Client: A proline in one of the target's helices lies beneath both helices of my minibinder. The target is a polyketide cyclase/dehydrase from Actinomycetes.

Its sequence is: MTTLTLHATGPVAPAEAWDRYLHPARWSSWAPQILGVDTAADRITQGVTGRVRGPLGVTVPFVVDEVDDGSRRWRWTVQVGPARMTLLHWVTSGPDGGTTTGLRVRGPLPLAAGYAPAALVALHGLVRS

My starting design, 63 residues long, is: SIEEKLEELEKFWKRMFEKALRIMREDGSFSEDDREAFETLAKKHGKPFLKFLRIFLEEEEEE

Predicted structure:
């Protein structure tokens, strides 16, 4: 098990960046690896489950572990075959009314390191698109 | 086929890797050491990561 931390800074306001995290229907608008999300929930809360649809038929089940609106942090666990990754996201203020968003990925090294490029591109999209 | 899908997933992964390196180069908050570590880890683990993704493709075919 390993832990990797990524971040991105951009002009999107913190409340908007947070809203982009909260609503699975919006995830495909900023994360290039996410084509859509199958879930009954319109916003994430503790215990929400679903499946993320990736490219070429990749489908990844998930559970939302925790959502804290006050600190703008949320954590979820995704199932990648026989393994799991736990992802902690947060939003903080950045320069000039913008946002710095962070991600801590915990999981087997090949999964965390292999996912990191797409994850960084997604964080960048979250705060700049 | 599964092999064709894996080839396309690898192409997608490579595009993400190239974009990620550009982002890290252009964002002054990433040190040169951070960029080198990221590049080394991602290159080393890209193919093993794609091997994990193959499992999803095989499960879909079985369903």
């Amino acid at each position: 098990m390993t832990t990797l931390t990524l971040h991105a800074t951009g002009p999107v306001a913190p409340a908007e960046a947070w809203d982009r995290y909260l609503h699975p229907a919006r995830w495909s608008s900023w994360a290039p690896q996410i084509l859509g999300v199958d879930t009954a929930a319109d916003r994430i809360t503790q215990g929400v489950t679903g499946r993320v649809r990736g490219p070429l038929g990749v489908t990844v089940p998930f559970v939302v572990d925790e959502v804290d609106d006050g600190s703008r942090r949320w954590r979820w666990t995704v199932q990648v075959g026989p393994a799991r990754m736990t992802l902690l996201h947060w939003v903080t203020s950045g320069p000039d009314g913008g946002t710095t968003t962070g991600l801590r990925v915990r999981g087997p090294l090949p999964l965390a390191a292999g996912y990191a490029p797409a994850a960084l591109v997604a964080l960048h999209g979250l705060v700049r698109s | 086929s599964i092999e064709e899908k894996l080839e396309e997933l690898e192409k997608f992964w490579k595009r993400m890797f190239e974009k990620a390196l550009r982002i890290m180069r252009e964002d002054g908050s990433f040190s040169e050491d951070d960029r080198e570590a990221f590049e080394t880890l991602a290159k080393k683990h890209g193919k093993p990561f794609l091997k994990f993704l193959r499992i999803f493709l095989e499960e879909e075919e079985e369903e």

How do they fit together?

Consultant: All structures and binding outcomes here are computed, and none is measured. That proline is the target's Pro117, surrounded by binder side chains including Trp13, Met16, Ala20 and Phe38. The binder's first helix also reaches the target's Pro32, Pro55 and Leu56, while its second runs past the target's Leu111 and Pro82 toward Thr59. The connecting loop meets the target's His7.

Client: What happens with L6I/E60Q, one mutation in each binder helix?

Consultant: Predicted binding is improved, and both are carried forward. Binder position 6 makes no lasting contact either way. Glu60 only grazes the target's Gly57, whereas Gln60 rests against the target's Thr59 and hydrogen-bonds to its backbone. An amide can donate a hydrogen bond where a carboxylate cannot, which may explain the gain, though neither mutation is tested alone.

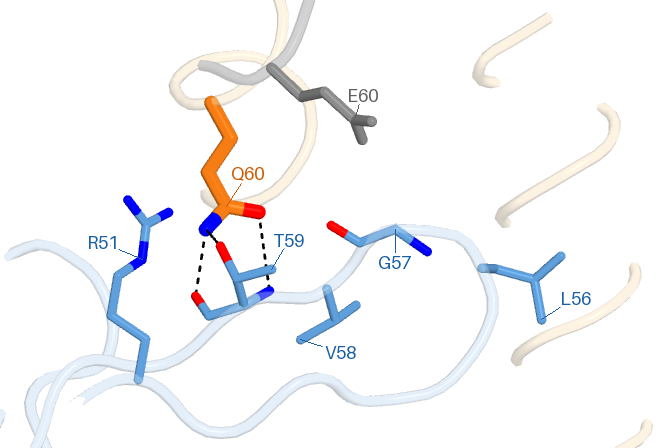
E60Q near the target's Gly57 and Thr59, with the old side chain gray, the new one orange and target residues blue. Only one of the repeated predictions is pictured each time, with dashes for its possible hydrogen bonds; some don't hold up in repeat predictions, and the text doesn't count them.

Client: And K19R/A20G/F49E/L57Y, across both helices?

Consultant: That candidate falls far behind, with no reliably predicted placement. Glycine may loosen the first helix where Ala20 meets the target's Pro117 and Leu120, and glutamate brings charge to where Phe49 covers the target's Leu111 and Tyr115. Both are only suspects.

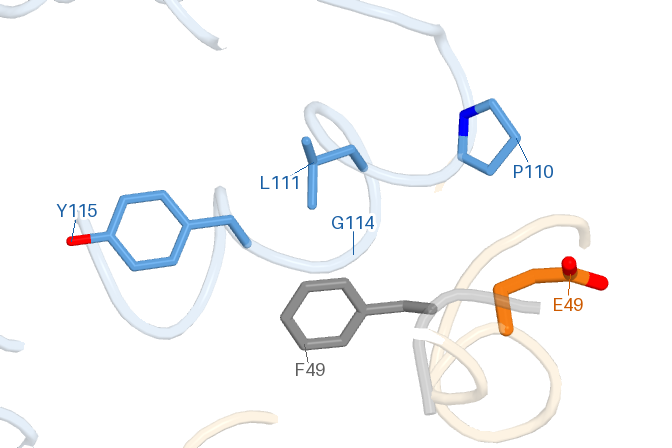
F49E beside the target's Leu111, Gly114 and Tyr115.

Client: What about F30G/F52Q, in the loop and second helix?

Consultant: It is predicted to bind worse. Gly30 gives up the ring's contact with the target's His7. Phe52 lies against the target's Val80, Pro82, Ala83 and Leu111, of which Gln52 keeps only Leu111. Lost nonpolar packing at either site could be responsible.

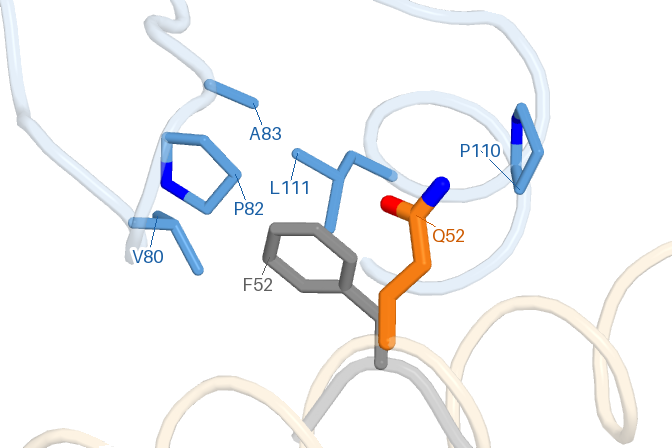
F52Q among the target's Val80, Pro82, Ala83 and Leu111.

Client: How does F30E/A42K/H45M/Q60N fare, in the same two segments?

Consultant: The modelled interface deteriorates sharply. Glu30 leaves the target's His7, and Met45 misses its Pro110, although Asn60 retains the backbone hydrogen bond. Lys42 finds no stable partner where alanine sits close to the target's Ala113 and Pro117. A long, charged side chain may fit poorly there, but its share of the loss is unknown.

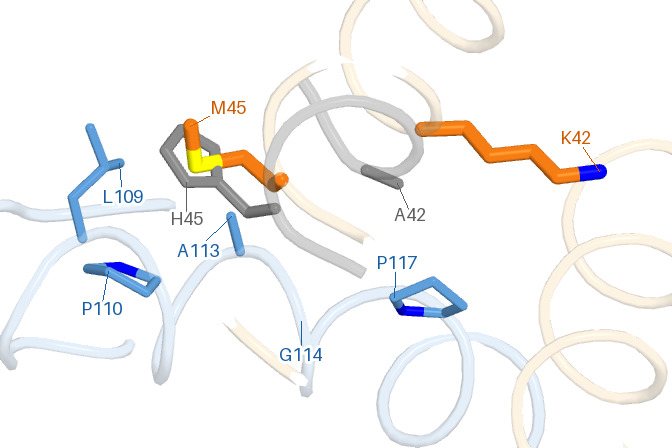
H45M/A42K near the target's Pro110, Ala113 and Pro117.

Client: Suppose the helices carry F12T/A20G/I23V/F38V.

Consultant: Predicted binding is greatly reduced, and no dependable arrangement emerges. Every mutation shrinks a contacting side chain, including Ile23 against the target's Leu120, Val121 and His124, and Phe38 against its Leu6, Ala116 and Pro117. Together they probably strip away too much hydrophobic surface.

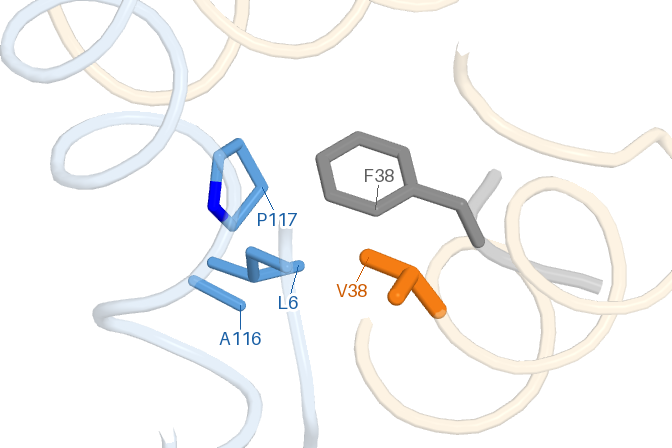
F38V with the target's Leu6, Ala116 and Pro117.

Client: What of W13H/F38T/H45L/P48I, also in the helices?

Consultant: It comes out far behind in the prediction. His13 preserves tryptophan's hydrogen bond to the target's Gly114 backbone but not its contact with Pro117, and Thr38 loses all of phenylalanine's contacts. Ile48 settles against the target's Pro110, which apparently cannot make up for less cover around Pro117.

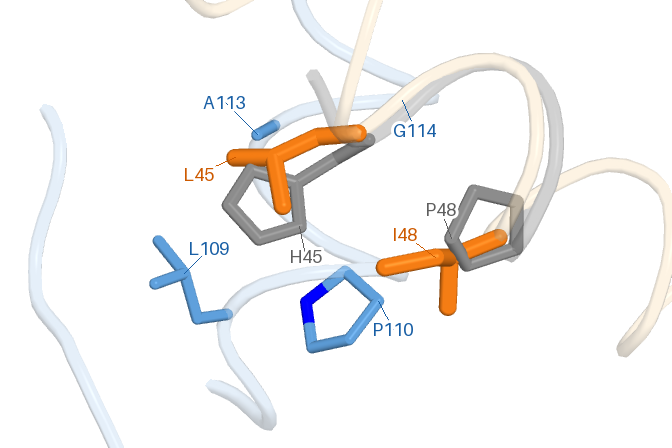
H45L/P48I beside the target's Leu109, Pro110 and Ala113.

Client: And F30W in the loop with H45Q in the second helix?

Consultant: This pair is predicted to be helpful, and joins L6I/E60Q in the best design so far. The larger ring of Trp30 reaches the target's Leu6 as well as His7. Gln45 keeps histidine's contacts with the target's Leu109, Pro110 and Ala113, and the binder's Phe49 now meets Pro110 too. Broader packing is a plausible cause, though the credit cannot be divided.

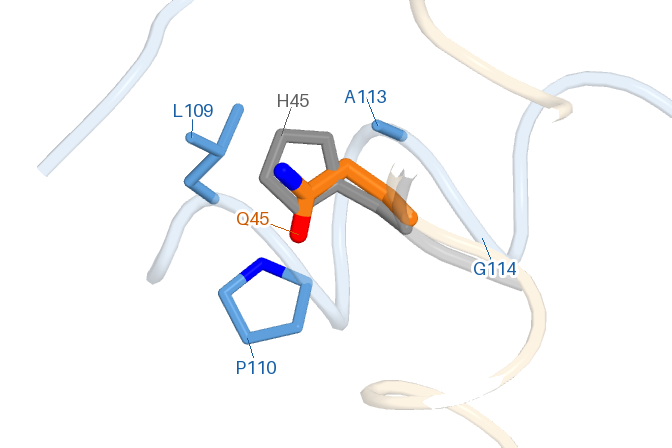
H45Q against the target's Leu109, Pro110 and Ala113.

Client: What does E8D/F12Y/A20Y/L57F do, mostly in the first helix?

Consultant: It is predicted to bind much worse, and its position on the target is too uncertain to read contacts from. Ala20 sits against the target's Pro117 and Leu120, so a tyrosine there may crowd the helices apart, but the other mutations could contribute.

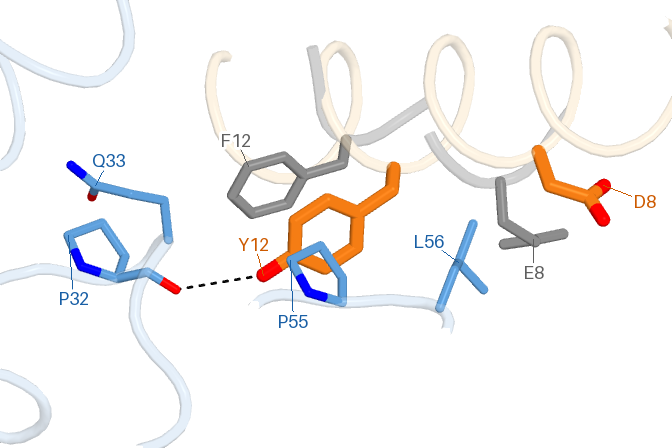
F12Y/E8D near the target's Pro32, Gln33, Pro55 and Leu56.

Client: How about W13P/Q60D, one in each helix?

Consultant: Predicted binding is heavily reduced. Both positions disengage, losing their hydrogen bonds to the target's backbone at Gly114 and Thr59. Neither new side chain is a hydrogen-bond donor, and proline may also distort the first helix.

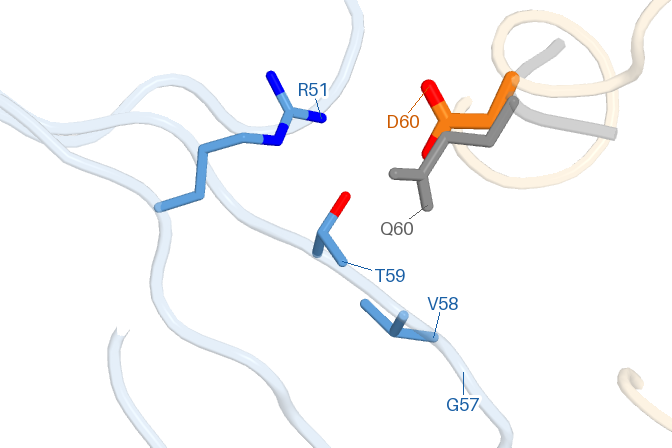
Q60D near the target's Arg51, Gly57 and Thr59.

Client: And K5I/F12H/M16Q in the first helix, together with F56Y in the second?

Consultant: Predicted binding is essentially unchanged, so these are not kept. His12 holds the target's Pro55 but loses Pro32 and Gln33, Gln16 loses the target's Val121, and Ile5 only skims its Leu56. Tyr56 adds a hydrogen bond to the target's Thr59 backbone. Gains and losses may cancel, or each may matter little.

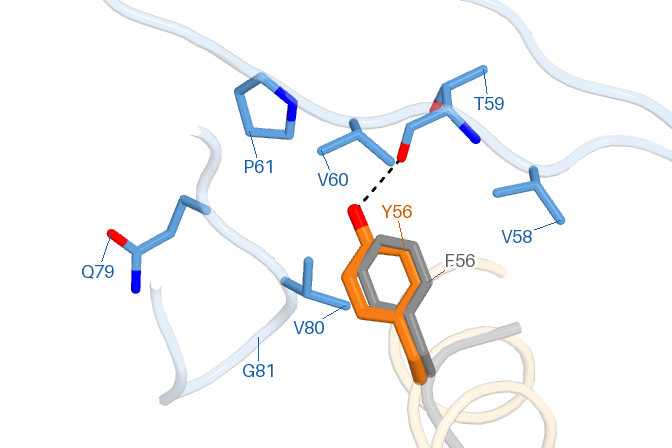
F56Y between the target's Thr59, Val80 and Gly81.

Client: What about E8R/L57F, near the binder's two ends?

Consultant: The pair is predicted to be harmful. Arg8 touches the target's Leu56 just as glutamate does, and Phe57 presses on the target's Leu56 and Val58, which leucine merely brushes. However, the binder's Lys5 and Leu9 lose contacts along that same stretch, suggesting that the ring displaces its neighbours.

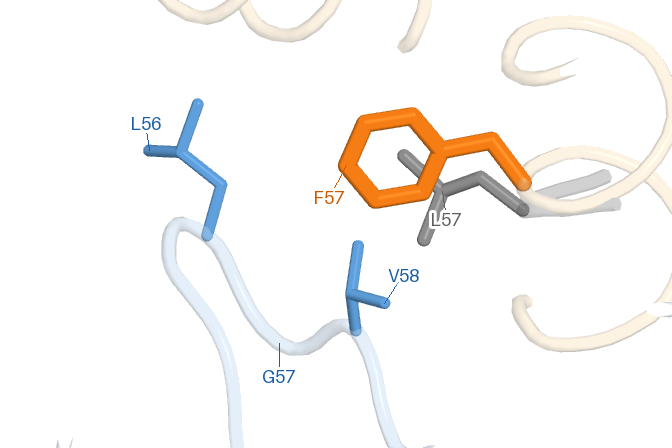
L57F beside the target's Leu56, Gly57 and Val58.

Client: What comes of K5Q/E8G/G28P/F56H, spread over both helices and the loop?

Consultant: The modelled interface improves, and all four enter the best design so far. Gln5 adds a hydrogen bond to the target's Leu56 backbone. His56 stays against the target's Val80 and Gly81, as phenylalanine does, while hydrogen-bonding to the backbones of Thr59 and Gly81. Gly8 hardly reaches the target, and Pro28 has no persistent contact. Satisfying exposed backbone groups is a likely explanation, though no mutation is isolated.

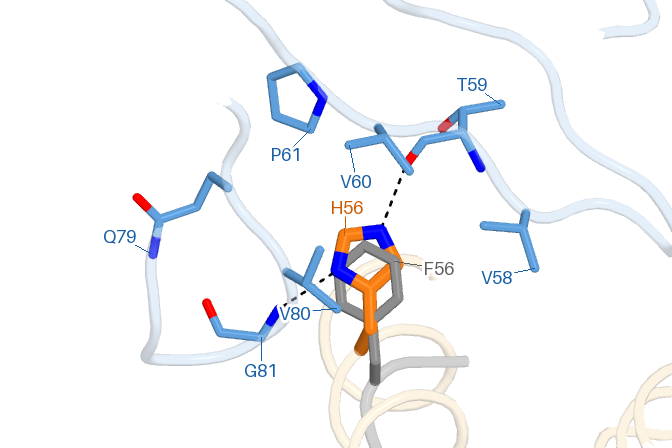
F56H with the target's Thr59, Val80 and Gly81.

Client: And F12I in the first helix with E59R in the second?

Consultant: They are predicted to be harmless, with no gain to carry forward. Ile12 keeps only the target's Pro55, giving up Pro32 and Gln33, while Arg59 extends from the target's Gly81 to Pro82. The ring at binder position 12 seems dispensable.

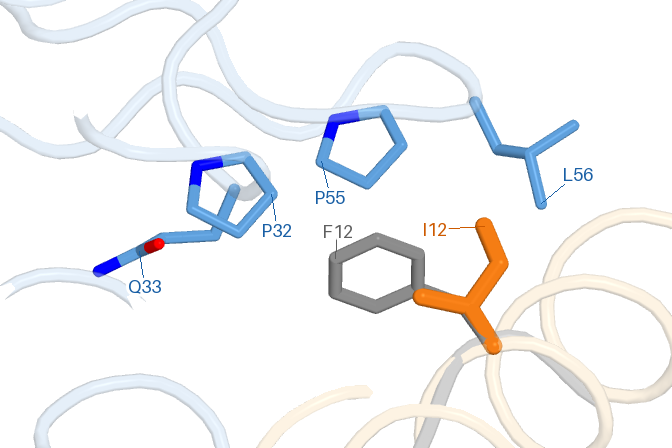
F12I near the target's Pro32, Gln33 and Pro55.

Client: How does F17L/K47Y/E59I/E63Q compare, in the helices and tail?

Consultant: It comes out about level in the prediction and is set aside. Leu17 and Ile59 maintain contact with the target's Pro117 and Gly81 respectively, and position 47 stays off the interface. Gln63 forfeits glutamate's salt bridge to the target's Arg51, so that terminal charge pair may contribute little.

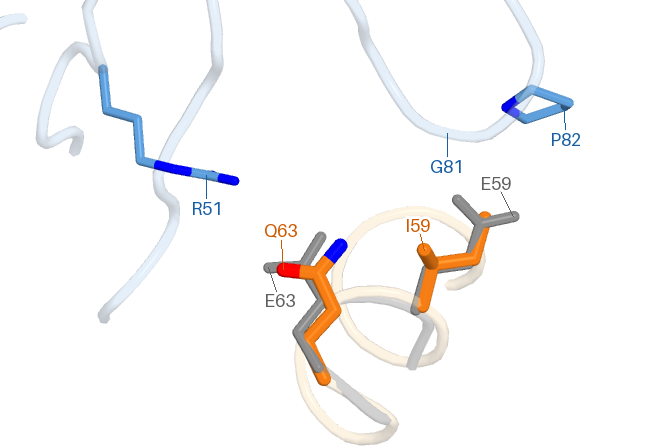
E59I/E63Q with the target's Arg51, Gly81 and Pro82.

Client: What about W13L/A20V/F38S/F52N, two in each helix?

Consultant: This candidate is predicted to bind far worse, with no trustworthy binding geometry. It removes the aromatic rings of Trp13 and Phe38 from the target's Pro117, and that of Phe52 from its Pro82, Pro110 and Leu111, while enlarging Ala20. The hydrophobic centre probably cannot absorb all that.

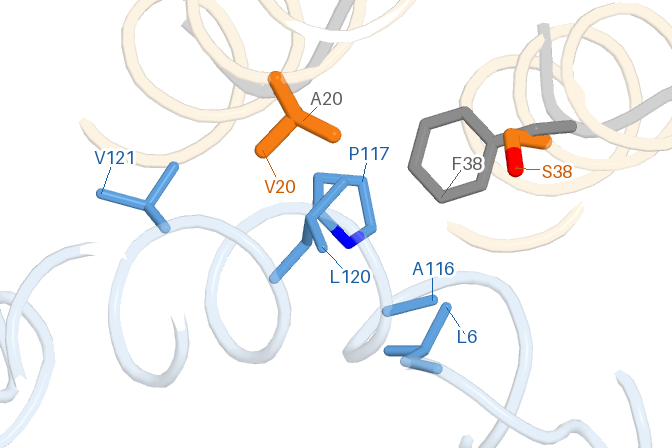
A20V/F38S, laid onto the earlier design's pose, near the target's Leu6, Pro117 and Leu120.

Client: And Q45M/E59I, both in the second helix?

Consultant: Predicted binding stays about the same, and the best design so far stands. Met45 meets the target's Leu109, Pro110 and Ala113 as glutamine does, and Ile59 still touches its Gly81. Neither position appears to need a polar side chain.

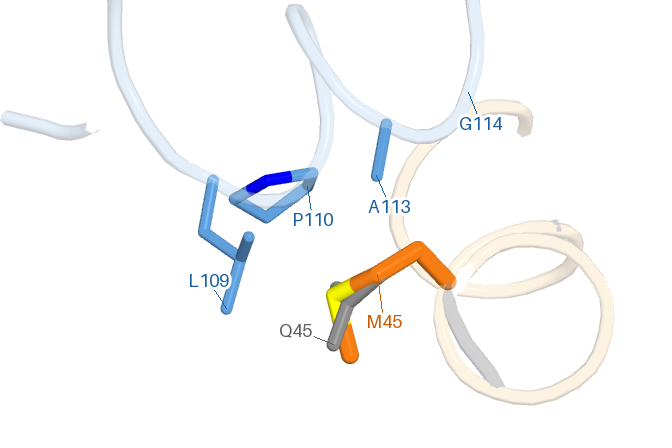
Q45M beside the target's Leu109, Pro110 and Ala113.

Client: What does A20I/F49L give, one in each helix?

Consultant: The modelled interface deteriorates. Ile20 gains the target's Val121, but the binder's Ile23 loses both that residue and the target's Leu120, as though propped away. Leu49 keeps the target's Leu111 and Gly114 without reaching Pro110 or Tyr115. Excess bulk at one site or too little at the other could explain it.

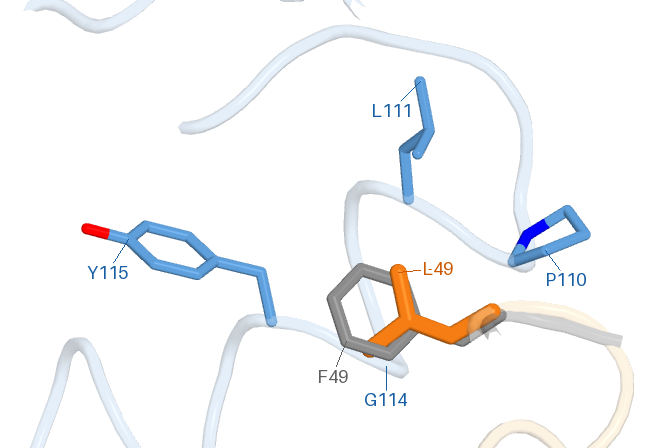
F49L among the target's Pro110, Leu111, Gly114 and Tyr115.

Client: And F12N/F17I, in the first helix?

Consultant: These leave predicted binding roughly unchanged and are not adopted. Asn12 trades phenylalanine's packing for a hydrogen bond to the target's Gln33, and Ile17 still touches the target's Pro117. An aliphatic side chain seems sufficient at position 17.

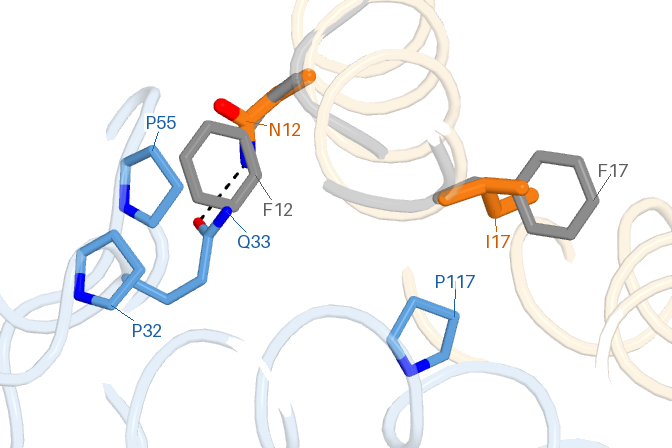
F12N/F17I near the target's Gln33, Pro55 and Pro117.

Client: Which design is best overall?

Consultant: The one carrying K5Q/L6I/E8G/G28P/F30W/H45Q/F56H/E60Q. It is predicted to bind far better than the start, with a confidently modelled interface.

Its sequence is: SIEEQIEGLEKFWKRMFEKALRIMREDPSWSEDDREAFETLAKKQGKPFLKFLRIHLEEQEEE

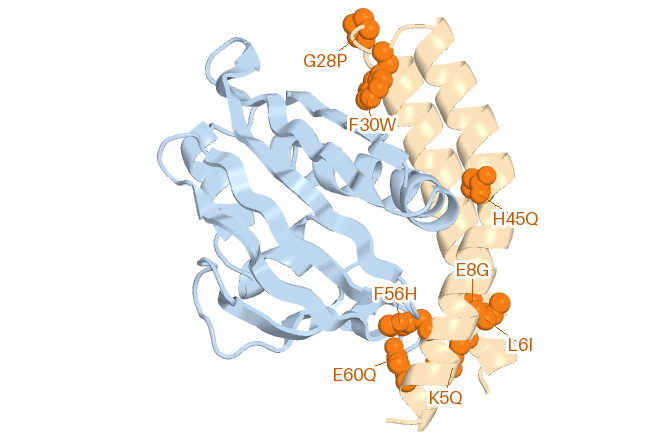
The final complex, with the target pale blue, the binder pale orange and side chains that differ from the start as orange spheres.

Client: So what does this target want from a binder?

Consultant: The predictions favor a hydrophobic centre with hydrogen bonds at its edge. In the binder, that means large aromatics, Trp13 and Phe38, around the target's Pro117, with small Ala20 alongside. Phe49 and Phe52 cover the nonpolar patch around the target's Leu111, and Trp30 lies over its Leu6 and His7. At the edge, the binder's Gln5, His56 and Gln60 offer hydrogen-bonding groups to the target's backbone around Leu56, Thr59 and Gly81.

Binder positions 12, 17, 45, 59 and 63 look more forgiving. The predictions argue against shrinking the central aromatics or making them polar, replacing Ala20, putting proline at 13 or aspartate at 60, and adding bulk at 57. Because every candidate combines mutations, each of these preferences remains an inference.